The binder covers a patch of the bovine Mth938 domain-containing protein where a helix, the loop that follows it and neighbouring strands meet, mixing aliphatic side chains with polar and charged ones. The binder is a nanobody, numbered sequentially along its chain. All structures and binding outcomes here are computed, and none has been checked by experiment.

Target: MSSPEIASLSWGQMKVQGSTKIYKDCKVWPGGSRDWDWRETGTEHSPGVQPADVEEVVEKGVQILVIGRGMSEALKVPPSTVEYLKKKGIDVRVLQTEQAVKEYNALATQGIRVGGVFHSTC

Starting design: EVQLVESGGGLVQPGRSLTLSCAASGFQIHLAVNGWYRQAPGKQRELVAAIYKQQGNLADSVKGRFTISRDNAKNSIYLQMNSLRPEDTALYYCAALDLKKITNKYWGQGTQVTVSS

Computed backbone of the complex, before any changes:
């Protein structure tokens, strides 16, 4: 299954190809997307994205995982999460969310299995 | 300067095989996501196959018939096309997404594949 494109991004709103939902925070993987609910993992802006936040996307089988750390880059990505991804053989790209969406879409349209977790507010 | 040069196209009968080659210069293919696209007359360009590291992905329409590969030493990407059909007739393009500048996609000029009896 192919990675869906992110159809639009604005502050606090993301749309993903093939989904009728408007996300604030979202997870995306080959064949799907859903809300990224920080309450499921206890995630906060600091210390930031935990391995548990990306585990679902990893389990879908991705070659590259893009992390959008917020429009103002307030969401931290600690070294433990980067190391978790490296141990799984996954290349990680951590970027401000506008740039993250651009890179994610470029990868998705080139046909590789790319996934991501995106924060569309601060 | 990045260049992608395709070769190996031609006129072939249905059921035959062709191997397309793409010679890359100005970047290292092992640092890129590489792909083959095709465009038939009057249609939009479509992805045929992509490869990153050792993992290749194929469009559903060509699974089981085509194979993508690369040779890092020759800095080249290949598309093996078996069991060719008239609907495979198209201009075939090599493309690269260099991970150093991931928002820029580079294209070759294309090589024509025509499958006709």
């Amino acid at each position: 299954m192919s990675s869906p494109e992110i159809a639009s991004l604005s502050w606090g709103q993301m749309k993903v190809q093939g989904s009728t939902k408007i996300y604030k925070d979202c997870k995306v993987w080959p064949g799907g997307s859903r809300d990224w609910d920080w309450r499921e993992t206890g995630t906060e802006h600091s210390p930031g994205v935990q391995p548990a936040d990306v585990e679902e996307v990893v389990e879908k089988g991705v070659q590259i995982l893009v992390i959008g750390r917020g429009m103002s880059e307030a969401l931290k990505v600690p070294p433990s999460t980067v190391e978790y991804l490296k141990k799984k053989g996954i290349d990680v790209r951590v970027l401000q969310t506008e740039q993250a969406v651009k890179e994610y879409n470029a990868l998705a349209t080139q046909g590789i299995r790319v996934g991501g977790v995106f924060h569309s507010t601060c | 300067e990045v260049q992608l040069v395709e070769s190996g196209g031609g006129l072939v009968q249905p059921g035959r095989s062709l191997t397309l080659s793409c010679a890359a210069s100005g970047f290292q293919i092992h640092l890129a996501v590489n792909g083959w696209y095709r465009q038939a007359p009057g249609k939009q360009r479509e992805l045929v196959a992509a490869i990153y590291k050792q993992q290749g992905n194929l469009a559903d329409s060509v699974k089981g018939r085509f194979t993508i590969s690369r040779d890092n030493a020759k800095n080249s990407i290949y598309l093996q096309m078996n069991s060719l059909r008239p609907e495979d007739t198209a201009l075939y393009y090599c493309a690269a997404l260099d991970l150093k500048k991931i928002t820029n996609k580079y294209w070759g000029q294309g090589t024509q594949v025509t499958v006709s009896s």

At the start, binder Val33, Tyr37, Leu47, Leu97 and Lys105 gather around target Gln110 at the end of the helix. CDR2 meets target Gln63, Ile64 and Asp91, while CDR3 reaches target Arg93 and lies along the helix.

When Y52H is introduced, the predicted complex is slightly tighter. In CDR2, histidine keeps the tyrosine's hydrogen bond to target Asp91 and still rests against Ile64 and Asp91, though no longer against Gln63. The backbone hydrogen bond from binder Val33 to target Gln110 also goes. A smaller polar ring seems sufficient, but the contacts do not explain the gain. This mutant becomes the working design.

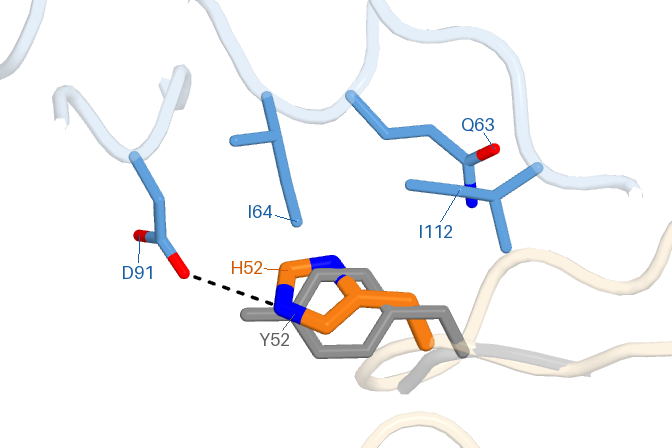
Y52H, with the old side chain gray, the new one orange, and target Gln63, Ile64, Asp91 and Ile112 blue. The close-ups each come from a single predicted structure, whose polar contacts are dashed; the description keeps to bonds found in a majority of the models.

The CDR3 pair L99M/I102L leaves modelled binding about the same. Met99 keeps the backbone hydrogen bond to target Arg93 and lays its flexible side chain against Ile64 and Arg93. Leu102 touches target Glu103 and Leu107, as isoleucine does, and adds Arg93. The extra packing brings no evident benefit, and the working design is unchanged.

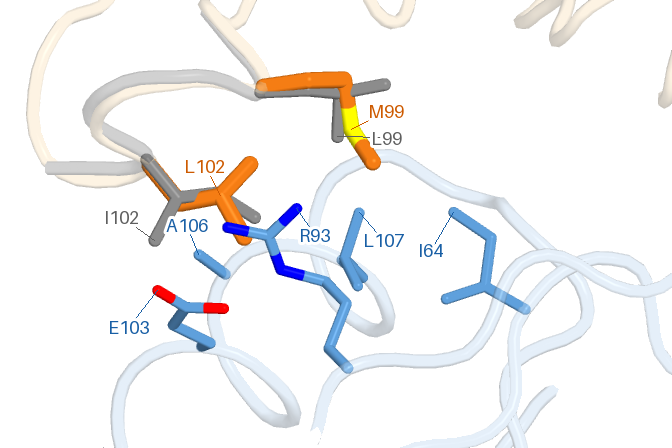
L99M/I102L beside target Ile64, Arg93, Glu103 and Leu107.

Given H30A/H52Y/Q55S, binding is expected to diminish. Binder position 30 in CDR1 has no lasting contact either way, and Tyr52 has the same partners as histidine. Ser55 only grazes target Gln63, where the longer glutamine supplies packing and a backbone hydrogen bond. Binder Asn57 also loses its hydrogen bond to that residue. A looser hold on Gln63 may contribute, as may undoing Y52H. Nothing is kept.

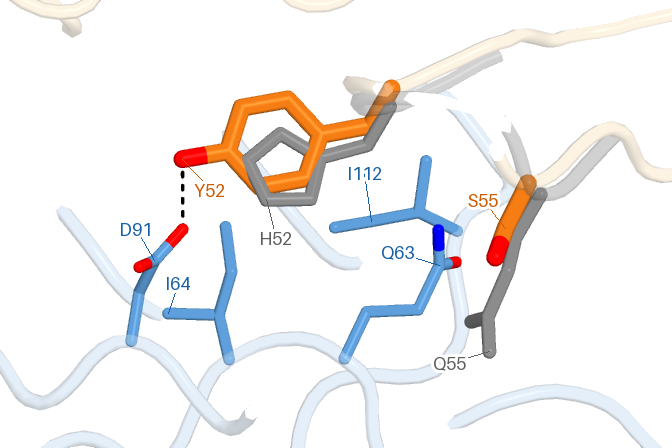
H52Y/Q55S near target Gln63, Ile64, Asp91 and Ile112.

With N34M/L99M introduced, the computed complex is tighter. Met34 in CDR1 brushes target Gln110, whereas asparagine has no steady partner. Met99 adds nonpolar contact with target Ile64 and retains the backbone bond to Arg93. Elsewhere, the backbones of binder Val33 and Ala95 gain hydrogen bonds to target Gln110, and binder Thr103 settles against target Lys102. The loops may be better seated, though neither substitution is tested alone. Both enter the working design.

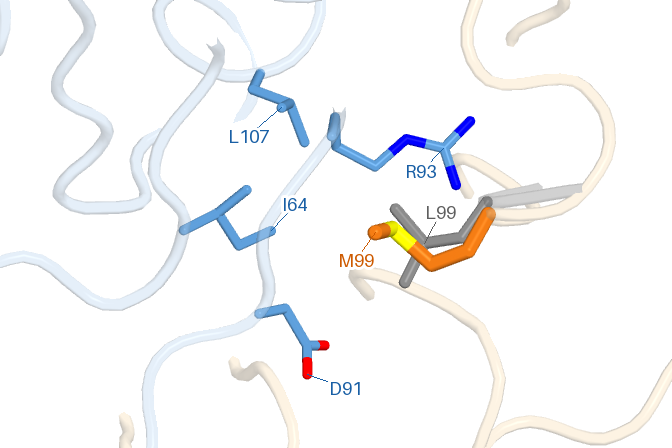
L99M with target Ile64, Asp91, Arg93 and Leu107.

V33L/N57I makes predicted binding far worse. In the working design, Val33 sits against target Gln110 and Ile112, while Asn57 in CDR2 hydrogen-bonds to target Gln63 and the Gly111 backbone. Leucine may crowd its site, and isoleucine has no polar side chain to replace the amide. The mutant cannot be placed reliably, so its contacts are unknown. It is dropped.

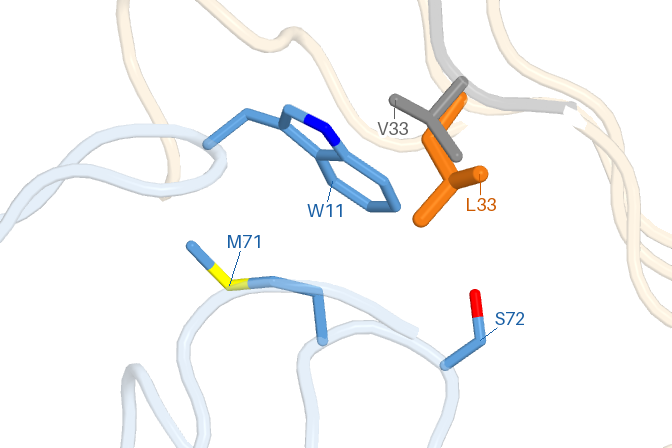
V33L, with the old binder overlaid on the new pose, near target Trp11, Met71 and Ser72.

Given I102L alone, the model expects weaker binding. Either isomer lies against target Arg93, Glu103 and Leu107, but neighbouring binder Thr103 loses touch with target Lys102. Moving the side-chain branch may shift CDR3 in this background. The working design keeps Ile102.

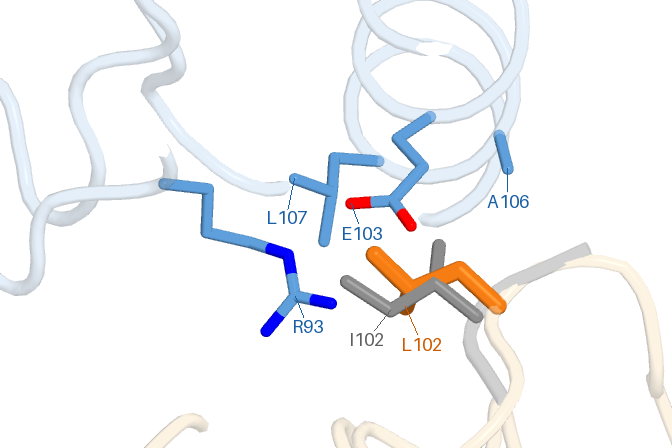
I102L among target Arg93, Glu103, Ala106 and Leu107.

When N57V is introduced, the predicted complex is far weaker, with no trustworthy pose. Valine is close to asparagine in size, but its side chain cannot hydrogen-bond to target Gln63 or the Gly111 backbone. This lone substitution suggests that the amide helps anchor CDR2, and Asn57 stays.

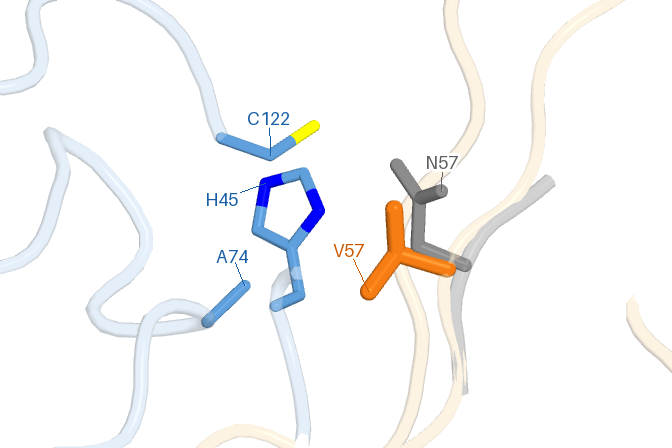
N57V, with the old binder superposed on the new pose, near target His45, Ala74 and Cys122.

A95N/T103Y, both in CDR3, makes the modelled binding worse. Asn95 hydrogen-bonds to target Gln110, which alanine already does through its backbone, and Tyr103 leans on target Lys102 as threonine does. Binder Val33 and Tyr37 lose hydrogen bonds to target Gln110 and the Thr109 backbone, respectively. The added bulk may displace these neighbours from the helix end. Neither substitution is retained.

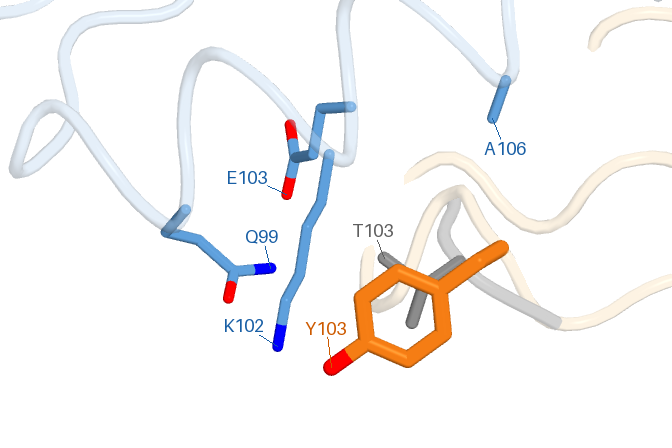
T103Y beside target Gln99, Lys102, Glu103 and Ala106.

Given M34D/I102L, expected binding is diminished. Asp34, like methionine, only skims target Gln110, so it brings a charge with no evident partner. Leu102 holds target Glu103 but gives up Arg93 and Leu107, which binder Met99 now touches. The bond from binder Asn57 to target Gln63 also disappears. Since I102L alone is already unfavorable, the aspartate's share is unclear. The working design stands.

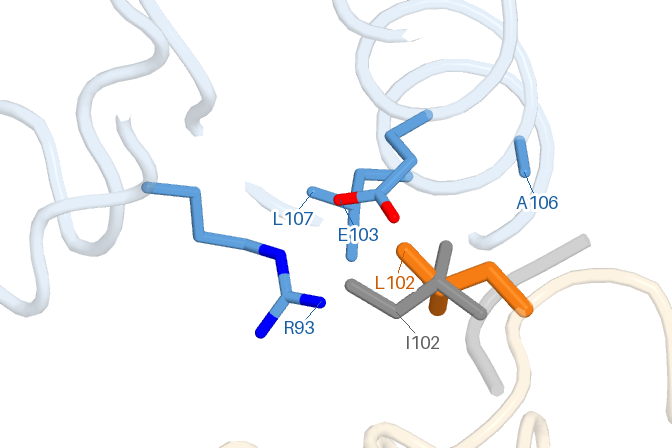
I102L in the M34D/I102L mutant, with target Arg93, Glu103, Ala106 and Leu107.

Once M34E/L97T/K105Q is introduced, the computed complex is weaker. Glu34 has no persistent contact. In CDR3, Thr97 trades leucine's packing across target Ala106, Leu107 and Gln110 for a hydrogen bond to Gln110, while binder Gln105 touches that residue without lysine's hydrogen bond. New bonds from CDR2 to target Arg113 do not compensate. Lost nonpolar cover on the helix is one plausible cause, and the mutant is set aside.

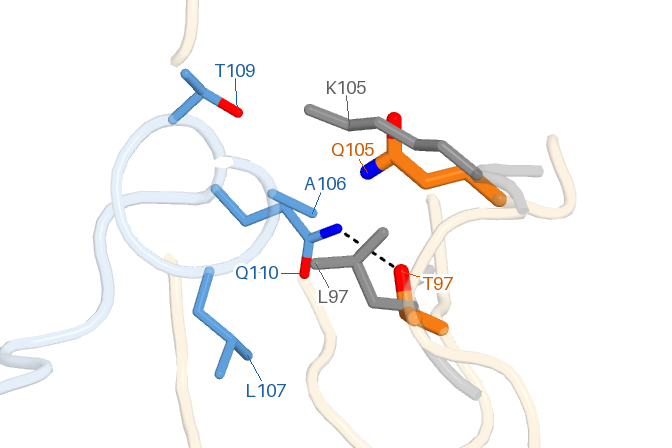
L97T/K105Q alongside target Ala106, Leu107, Thr109 and Gln110.

L31N/I102L is predicted to make the nanobody bind better. Position 31 in CDR1 has no steady target contact before or after, and Leu102 keeps isoleucine's partners. Binder Val33 and Ala95 even lose their backbone bonds to target Gln110, so the contacts offer no explanation. Because I102L alone does worse on the same parent, the difference points to L31N, perhaps acting through loop shape. Both substitutions join the working design.

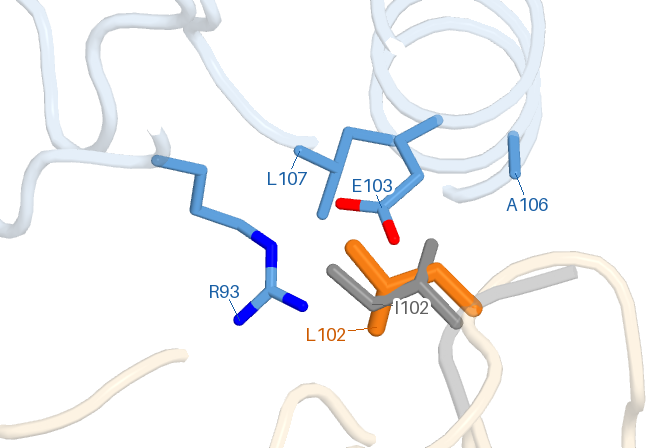
I102L in the L31N/I102L mutant, with target Arg93, Glu103, Ala106 and Leu107.

Given H52Y/N57H, the model expects greatly diminished binding and finds no dependable placement. His52 and Asn57 tie CDR2 to target Asp91, Gln63 and Gly111 in the working design. Tyr52 is compatible with the site in earlier designs, so suspicion falls on His57, whose ring is polar but may not reproduce the amide's geometry. Neither change is carried forward.

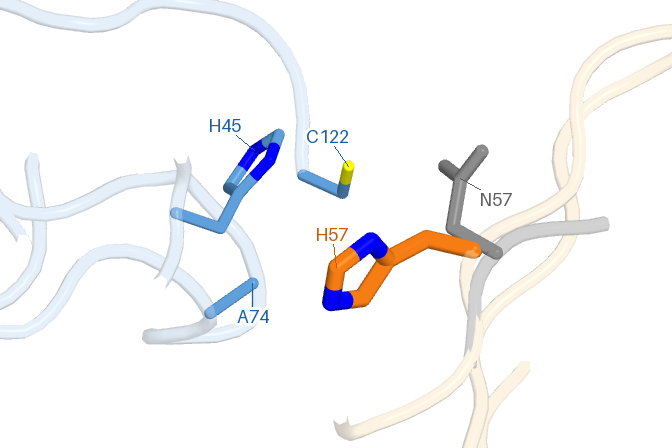
N57H, with the old binder laid over the new pose, near target His45, Ala74 and Cys122.

When H30K/K101N/N104K is introduced, the predicted complex is slightly tighter. Asn101 in CDR3 forms a hydrogen bond to target Gln99 on the helix, where lysine has no stable partner. Binder positions 30 and 104 remain without steady contacts. Pairing of the amides may explain the small gain, although it is not isolated. This mutant becomes the working design.

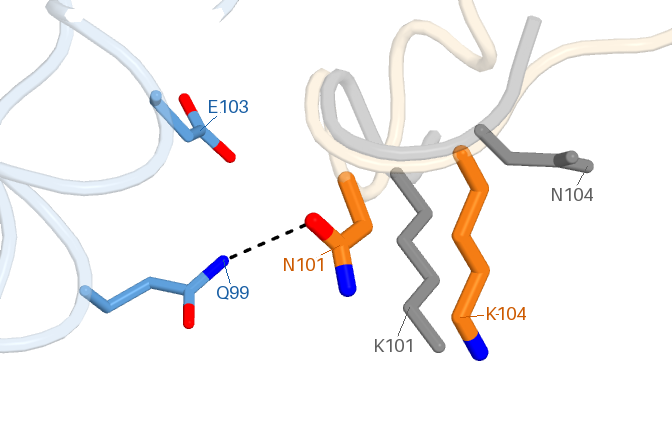
K101N/N104K with target Gln99 and Glu103.

N101Q/T103S makes computed binding far worse. The longer Gln101 loses the bond to target Gln99. Ser103, lacking threonine's methyl, leaves target Lys102 and Glu103 and scarcely reaches Ala106. Binder Leu102 also loses its backbone bond to target Glu103. This stretch of CDR3 seems sensitive even to conservative changes, and both are discarded.

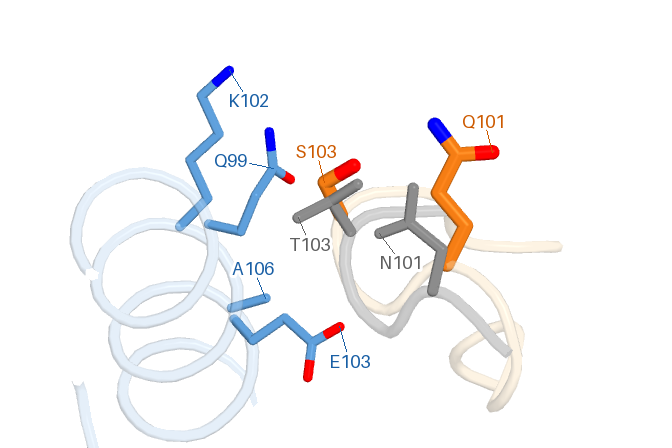
N101Q/T103S near target Gln99, Lys102, Glu103 and Ala106.

The best design carries H30K/L31N/N34M/Y52H/L99M/K101N/I102L/N104K. Its interface is confidently modelled, and it is predicted to bind far better than the start.

Final design: EVQLVESGGGLVQPGRSLTLSCAASGFQIKNAVMGWYRQAPGKQRELVAAIHKQQGNLADSVKGRFTISRDNAKNSIYLQMNSLRPEDTALYYCAALDMKNLTKKYWGQGTQVTVSS

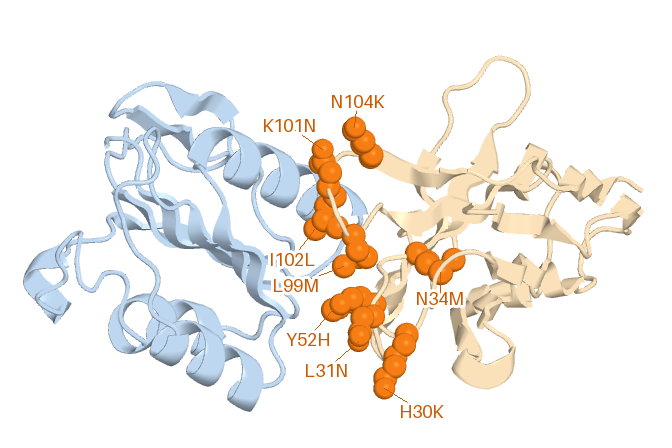
The final complex, with the target pale blue, the binder pale orange and side chains that differ from the start as orange spheres.

The predictions favor a binder that surrounds target Gln110 with nonpolar Leu47, Ala50 and Leu97 and a hydrogen-bonding Tyr37, and sets Val33 against target Ile112. In CDR2 they favor Asn57 bonded to the target Gly111 backbone, Gln55 against target Gln63, and a His52 hydrogen bond and Lys53 salt bridge to target Asp91. In CDR3 they favor the backbone of residue 99 at target Arg93, a short amide at 101 for target Gln99, an aliphatic residue at 102 against target Leu107, and Thr103 against target Lys102 and Glu103. Binder Met34 and Met99 are supported as a pair, and Leu102 is part of a gain only alongside Asn31.

The predictions argue most strongly against replacing binder Asn57, since every mutant that does so lacks a reliable pose, and against N101Q/T103S. More tentatively, because the substitutions come in groups, they disfavor acids at binder position 34, a small polar residue at 97, and added bulk at 95 and 103.